User: The target is a bacterial recombinase family protein: AMKDIGYIRVSTEEQATQGVSLDAQKAKLEAYAGLYDIELVDIVIDAGQSAKSIERPGLQKALGMLDSGEVEAMVIVKLDRLTRSVKDLDWLLENFFADKFSLMS
The starting antibody Fv is: VH: EVQLVESGGGVVQPGGSLRLSCVASGFTFSKSGMNWVRQAPGKGLEWVAFVRRGGSYQYYAESVRGRFTISRDDSKNTVFLQMDSLRPEDTAIYYCAKLLYGASKSGSDSNADHWGQGTLVTVSS VL: QSALTQPASVSGSPGQSITISCTGTTSDIGKYDFVSWYQQHPGKAPKAIIFDVSKRASGISNRFSGSKFGNTASLTISGLQAEDEADYYCAAYLLYPPGLFGGGTKVTVL

Co-folded model of the target and the binder:
């Protein structure tokens, strides 16, 4: 089975809805992993965090696991969980996810 | 068993060049970032350079930027350090390393870094 | 120069506990839980003993523990033994560059 890292981000507004978005994202990641025979070695969470910067603890941990080779890909529900900055998205795709099956949505 | 074997160290005069190699085995090299870390005699560890999987980005310590070049050949499981314009302060043991940047939630026994035995570079007239 | 500050040396007697500090900034240790500790015996390559502040690497004795408060990480070695005499380095992972090492601490077992 492919070893992947799950990543969840919820904004401060989403966190105020009693964690509904967190539970929904986790369920989607687990369902996706089960469907495609993926081992999620961890699911890291950035709660109450803006998508304006990639300097978030959960994201940095997940990127570090990719760099160390512990996981083959990151699994997210949709791209706006990762970032809403076009500049930062382009950087991430070029640096971590270019030409690889390393980002799943 | 993971193995990292450095080679290419030696004695060179200031201003000279050397190319270090590190051959890897026992892990999926193409999916791992690779590092060079050096240690001058009697001194601490200094991170030197990093290359991301696929070779998409290279990062250098300020002390070597513009003089050293890290690269990789995934078909040969090899990472390289090209060292140009060498200075006496570059004298060190150079380690090739697969460093651990994050940890699995599962607490797996696979949570370990790996280092070569190092290769000595001496820059002296 | 290193951005992470460690004492140059720490000593203790067999059976005692010692603590090594590693002080960074609000931009590294203060912000992230990506602190690692490395042990290096003379003539040997370093090896990681602690990562993510407090998680032991594979095969590392529970006599080694890590913690963090504010901008300072700590490595504690309990039940000090002769084989613990080594150099110890802290490190922090950052996105750019990937990592920084502390200056190292020589542990002497009296």
């Amino acid at each position: 089975a492919m070893k992947d890292i799950g990543y969840i981000r919820v904004s401060t507004e989403e966190q105020a809805t009693q964690g509904v978005s967190l539970d929904a994202q986790k369920a989607k990641l687990e369902a996706y992993a089960g469907l495609y025979d993926i081992e999620l070695v961890d699911i890291v969470i950035d709660a109450g965090q803006s998508a304006k910067s990639i300097e978030r603890p959960g994201l940095q941990k997940a990127l570090g696991m990719l760099d160390s080779g512990e996981v083959e890909a990151m699994v997210i529900v949709k791209l706006d969980r990762l970032t809403r900055s076009v500049k930062d998205l382009d950087w991430l795709l070029e640096n971590f996810f270019a030409d690889k099956f390393s980002l799943m949505s | 068993e993971v193995q990292l074997v450095e080679s290419g160290g030696g004695v060179v005069q200031p201003g000279g060049s050397l190319r270090l190699s590190c051959v890897a085995s026992g892990f999926t090299f193409s999916k791992s970032g690779m590092n060079w870390v050096r240690q001058a005699p009697g001194k601490g560890l200094e991170w030197v350079a990093f290359v991301r999987r696929g070779g998409s980005y290279q990062y250098y310590a300020e002390s070597v930027r513009g003089r050293f070049t890290i690269s990789r050949d995934d078909s040969k499981n090899t990472v390289f350090l090209q060292m140009d314009s060498l200075r006496p302060e570059d004298t060190a043991i150079y380690y090739c390393a697969k460093l651990l940047y994050g940890a699995s939630k599962s607490g797996s026994d696979s949570n370990a870094d790996h280092w070569g035995q190092g290769t000595l570079v001496t820059v002296s007239s | 120069q290193s951005a992470l500050t460690q004492p140059a040396s720490v000593s203790g007697s067999p059976g005692q506990s010692i603590t090594i500090s590693c002080t960074g900034t609000t931009s590294d240790i203060g912000k992230y839980d990506f602190v690692s500790w490395y042990q290096q015996h003379p003539g040997k390559a370093p090896k990681a003993i602690i990562f993510d502040v407090s998680k032991r690497a594979s095969g590392i004795s529970n006599r080694f523990s890590g913690s963090k408060f504010g901008n300072t990480a700590s490595l504690t070695i309990s039940g000090l033994q002769a084989e613990d005499e080594a150099d110890y380095y802290c490190a922090a992972y950052l996105l750019y560059p990937p990592g920084l090492f502390g200056g190292g601490t020589k542990v002497t077992v009296l």

Advisor: Every structure and outcome here reflects a computed view of the interface, not a laboratory measurement.

User: Numbering each chain sequentially, with H: for heavy, L: for light and target residues unprefixed, take G to I at position H:33. The glycine backbone hydrogen-bonds to that of D67. Is this variant predicted to bind worse than the starting reference?

Advisor: Yes, far worse. No reliable pose emerges. So close a backbone approach probably leaves no room for isoleucine.

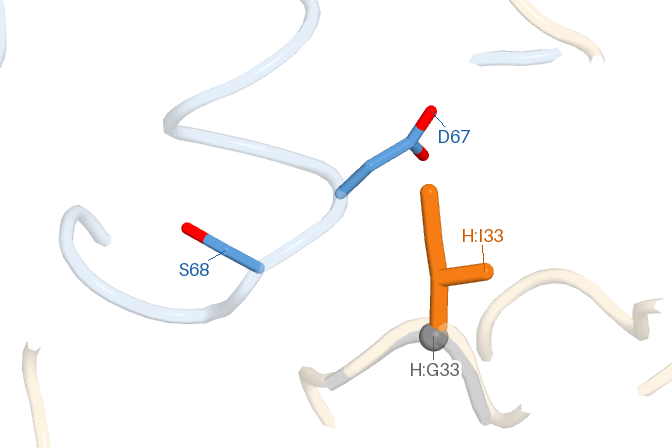
G to I at H:33, overlaid on the earlier pose, with the old residue gray, the new orange, and target D67 and S68 blue. Throughout, dashed lines are the polar contacts of just the one model drawn; the discussion ignores those that don't recur across predictions.

User: H:S32 hydrogen-bonds to the S68 backbone. Should S to T at position H:32 be expected to weaken binding?

Advisor: No, predicted binding is about the same, and the reference stays. Threonine only grazes D67, S68 and G69. H:R52 gains contact with F101, perhaps offsetting the loss of H:K98's bonds to S68 and E70.

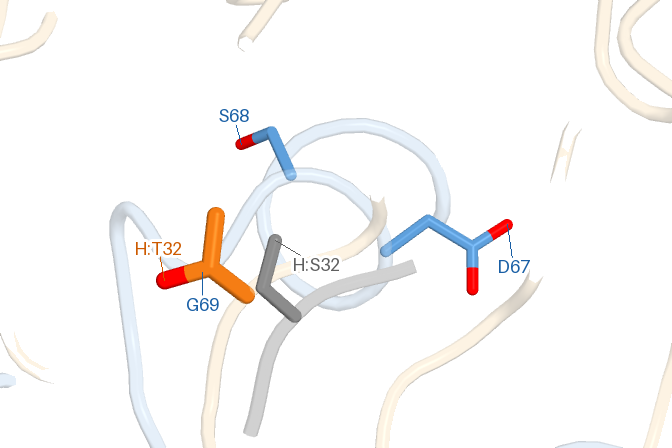
S to T at H:32, beside target D67, S68 and G69.

User: L:D52 forms a salt bridge with K61. Does D to N at position L:52 count as a predicted gain?

Advisor: No, it loses binding in the prediction. Asparagine makes no lasting contact, suggesting that the negative charge matters. H:K98 and H:L100 also let go of E70.

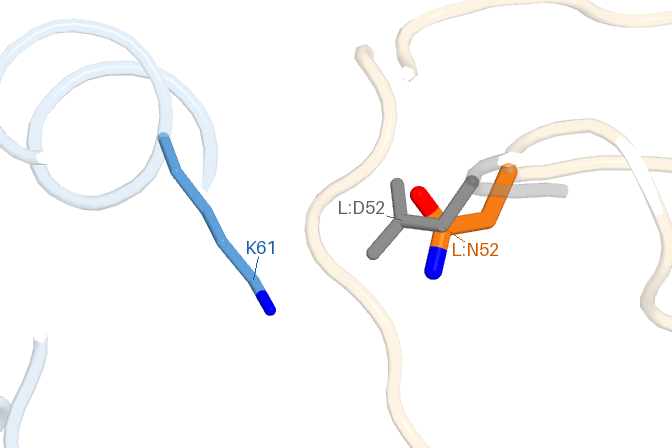
D to N at L:52, beside target K61.

User: H:R52 pairs with D67 and rests against N95 and F96. Tell me whether R to K at position H:52 affects binding.

Advisor: It seems to: predicted binding weakens greatly, with no dependable pose. Charge alone appears insufficient, so arginine's reach and flat guanidinium group may be needed.

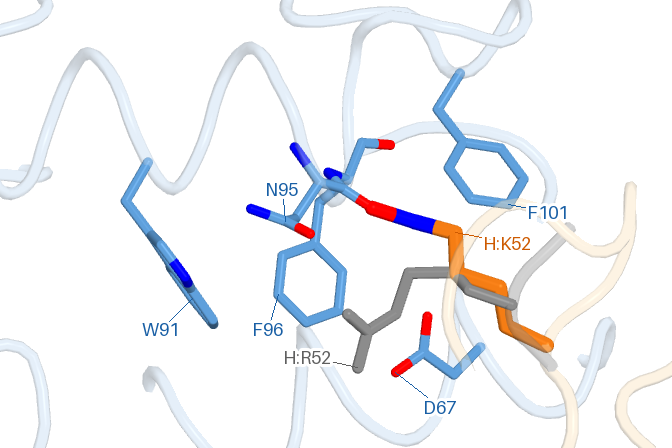
R to K at H:52, near target D67, N95 and F96.

User: L:F34 lies against P57, Q60 and K61. Is binding preserved, improved or reduced following F to M at position L:34?

Advisor: Improved, as modelled, making this the reference. Methionine keeps Q60 and K61 but leaves P57. Its flexibility may suit this helix, though the contacts alone don't explain the gain.

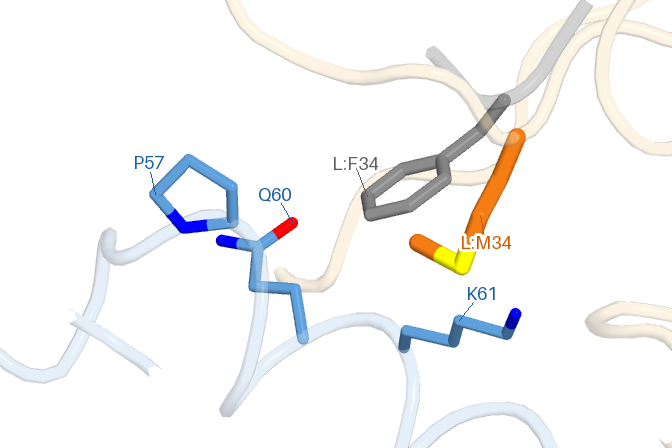
F to M at L:34, beside target P57, Q60 and K61.

User: L:Y32 touches E55, P57 and Q60, hydrogen-bonding to Q60 and the E55 backbone. Does Y to F at position L:32 bring stronger predicted binding?

Advisor: No, it roughly matches the reference and isn't kept. Phenylalanine loses the hydrogen bonds but covers the same residues plus R56, so ring packing may compensate.

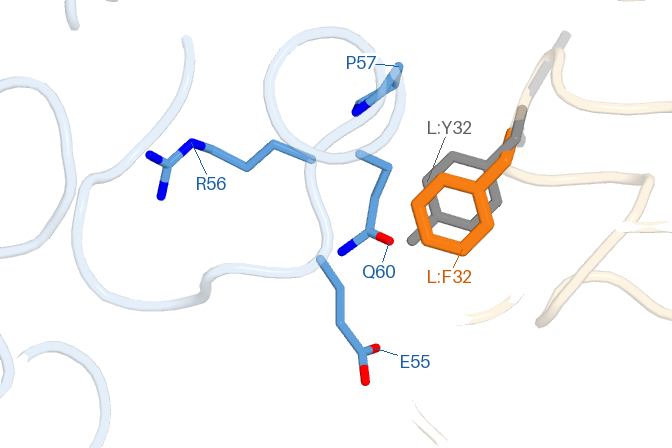
Y to F at L:32, beside target E55, R56, P57 and Q60.

User: In this reference, H:S32 only brushes D67, S68 and G69. Is S to T at position H:32 worse here?

Advisor: No, it is predicted to bind better and becomes the reference. Threonine settles against G69, while H:K31 gains a salt bridge to D99 and a hydrogen bond to S102. The added methyl was neutral earlier, so its value apparently depends on context.

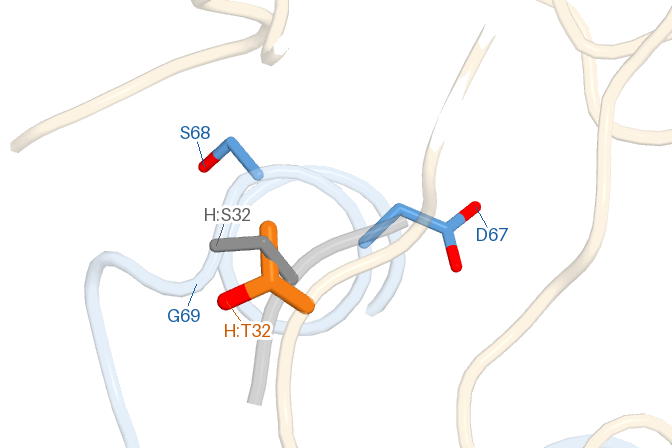
S to T at H:32, with target D67, S68 and G69.

User: H:R53 hydrogen-bonds to S102 and the backbones of L66, V71 and E72. Should we expect worse binding from R to I at position H:53?

Advisor: Yes, predicted binding falls below the reference. Isoleucine meets K100 and F101, but that nonpolar contact probably cannot repay the lost hydrogen bonds.

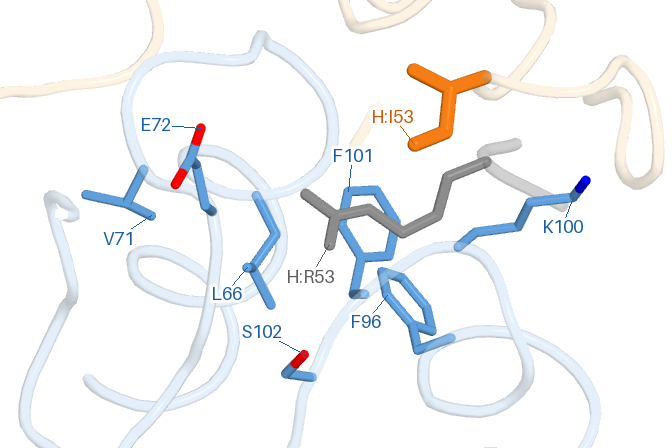
R to I at H:53, near target L66, E72, K100 and F101.

User: One variant combines Y to S at position H:57, Y to R at H:59, S to D at H:104 and Y to H at L:93. H:Y57 touches W91 and N95, H:Y59 has no stable partner, and H:S104 skims V41, D42 and M65. L:Y93 contacts G64 and hydrogen-bonds to Q60 and D67. Is this a gain-of-binding variant?

Advisor: Yes, it gains predicted binding, and all four edits enter the reference. The pose shifts, H:R59 forms a salt bridge with D67, and H:D104 forms one with K3, while H:S57 and L:H93 make no lasting contact. The new charge pairs plausibly outweigh the lost aromatic contacts, but no single edit can be credited.

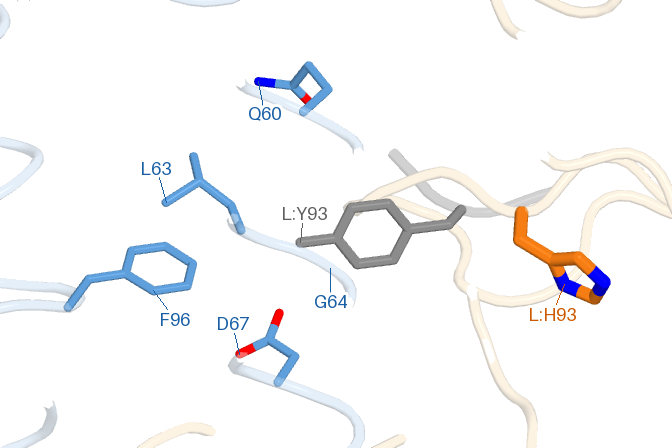
Y to H at L:93, near target Q60, G64 and D67.

User: H:G33 now bonds backbone to backbone with S68. Does G to H at position H:33 affect binding?

Advisor: It seems to: modelled binding drops sharply, without a trustworthy pose. Like isoleucine, histidine is probably too bulky here.

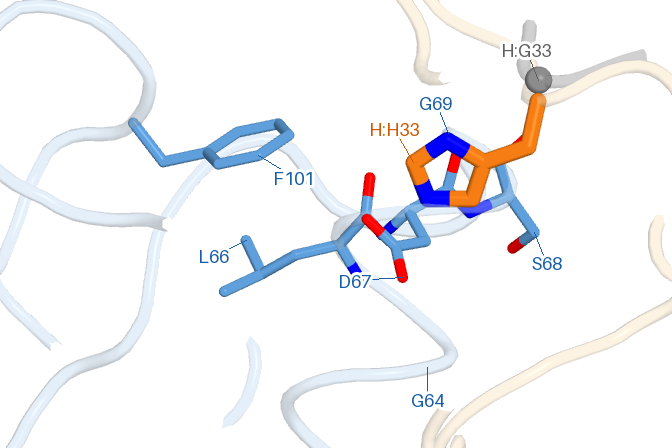
G to H at H:33, overlaid on the earlier pose near target D67, S68 and G69.

User: L:L95 nestles against Q60, L63 and F96. Does L to R at position L:95 preserve, improve or reduce binding?

Advisor: Predicted binding is preserved, and the reference stands. Arginine lies against W91 instead, perhaps trading one useful contact for another.

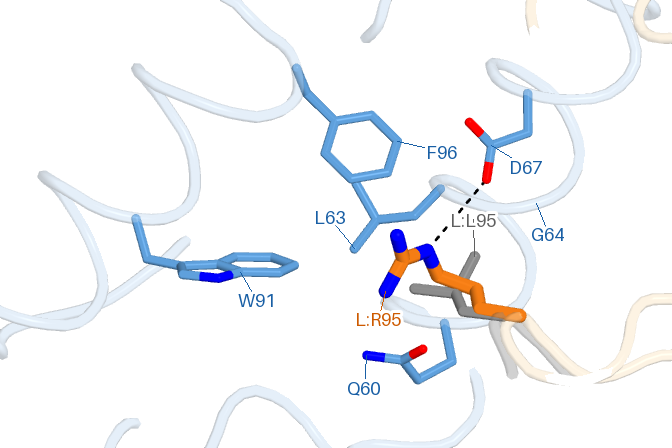
L to R at L:95, near target Q60, L63, W91 and F96.

User: Consider K to S at position H:31, T to N at H:32, S to Y at H:106 and M to F at L:34. H:K31 pairs with E72, H:T32 grazes S68, H:S106 has no regular contact, and L:M34 touches K61. Does stronger binding result?

Advisor: No, computed binding is far weaker. The E72 salt bridge disappears, and H:S31 and H:N32 hardly reach the target. H:Y106 lies along L40, V41 and D42, and L:F34 meets Q60 and K61. Losing the charge pair may contribute, but this variant cannot separate the causes.

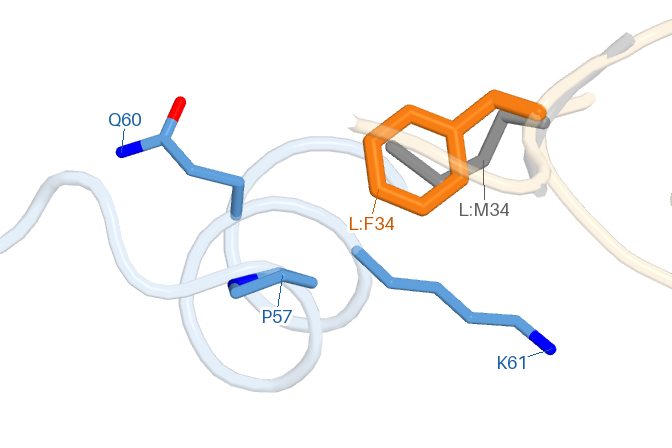
M to F at L:34, beside target P57, Q60 and K61.

User: Is M to F at position L:34 alone, replacing the methionine against K61, worse than the reference?

Advisor: Yes, it is predicted to bind worse, despite touching both Q60 and K61. Methionine again seems the better fit. The loss is smaller than in the combined variant, suggesting that the heavy-chain edits there were collectively harmful too.

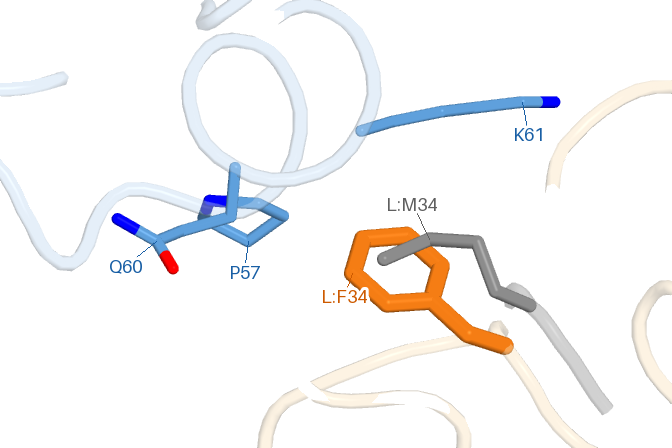
M to F at L:34, with target P57, Q60 and K61.

User: H:S56 sits against K100. Should S to N at position H:56 bind worse?

Advisor: No, it is expected to bind about like the reference, which stays. Asparagine keeps the K100 contact, so either small polar residue seems acceptable.

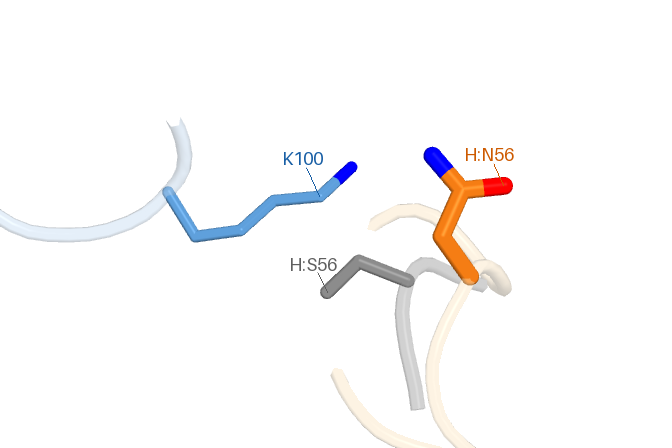
S to N at H:56, beside target K100.

User: H:Y101 covers G64 and S68, and its backbone hydrogen-bonds to E70. Should Y to D at position H:101 be considered a gain?

Advisor: No, the predicted loss is large, and no convincing pose remains. Aspartate removes a broad ring from the helix surface and may be repelled by nearby E70.

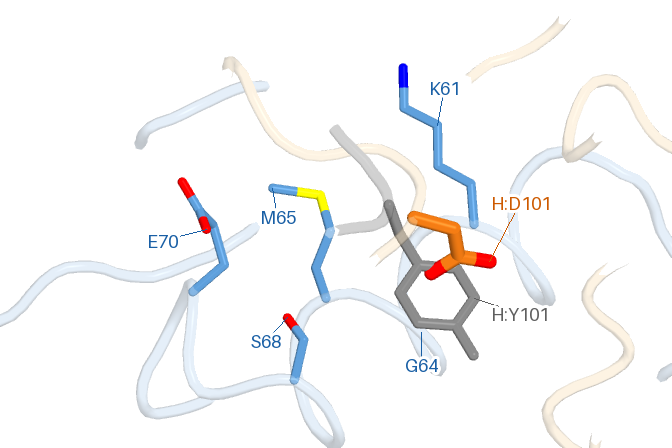
Y to D at H:101, near target G64, S68 and E70.

User: Take R to D at position H:53, L to R at H:100, Y to K at H:101 and L to K at L:95. H:R53 touches F101, H:L100 touches E70, H:Y101 covers G64 and S68, and L:L95 meets Q60, L63 and F96. Tell me whether binding changes.

Advisor: It seems to: predicted binding weakens severely, leaving the pose uncertain. Placing new charges at these packing sites may be responsible, though the edits cannot be judged individually.

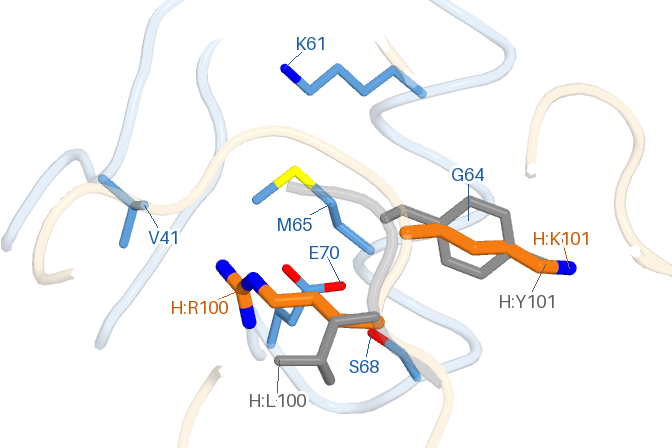
Y to K at H:101 and L to R at H:100, overlaid on the earlier pose near target G64, S68 and E70.

User: H:L100 leans on E70. Is binding preserved, improved or reduced after L to F at position H:100?

Advisor: Preserved, in the prediction, so leucine stays. Phenylalanine also rests on E70, and its extra bulk apparently adds little.

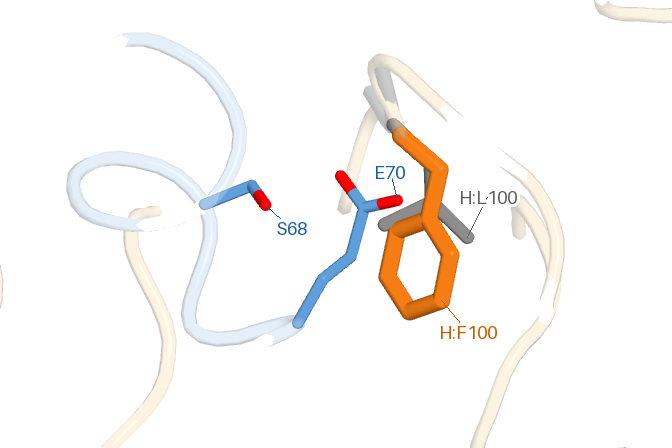
L to F at H:100, beside target S68 and E70.

User: Which design is best overall, and what does this target want?

Advisor: The best, predicted to bind far better than the start, is: VH: EVQLVESGGGVVQPGGSLRLSCVASGFTFSKTGMNWVRQAPGKGLEWVAFVRRGGSSQRYAESVRGRFTISRDDSKNTVFLQMDSLRPEDTAIYYCAKLLYGADKSGSDSNADHWGQGTLVTVSS VL: QSALTQPASVSGSPGQSITISCTGTTSDIGKYDMVSWYQQHPGKAPKAIIFDVSKRASGISNRFSGSKFGNTASLTISGLQAEDEADYYCAAHLLYPPGLFGGGTKVTVL

It carries H:T32, H:S57, H:R59, H:D104, L:M34 and L:H93, and its interface is confidently modelled.

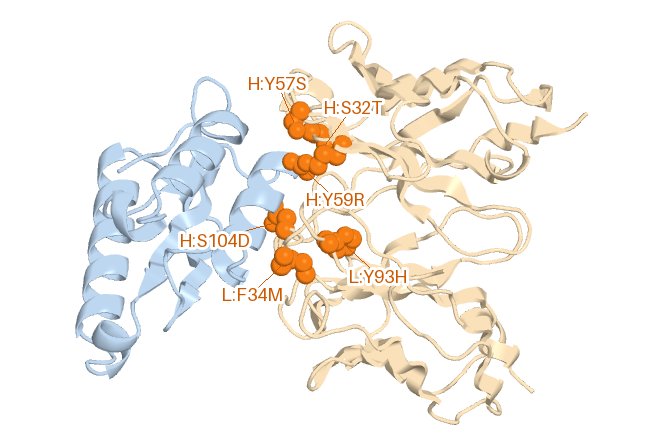
The final complex, with the target pale blue, the binder pale orange and the changed side chains as orange spheres.

The predictions favor matching charges around the target's helix and neighboring residues: H:R52 and H:R59 with D67, H:K31 with E72, L:D52 with K61, and H:D104 with K3. Of these, only H:R52 and L:D52 have support from single edits.

They also favor glycine at H:33 for a close backbone approach, tyrosine at H:101 over G64 and S68, methionine rather than phenylalanine at L:34, and arginine rather than isoleucine at H:53. Threonine at H:32 helps depending on context. There is latitude for either tested aromatic at L:32, leucine or phenylalanine at H:100, serine or asparagine at H:56, and leucine or arginine at L:95.

The predictions argue against bulk at H:33, lysine at H:52, aspartate at H:101 and neutralizing L:D52.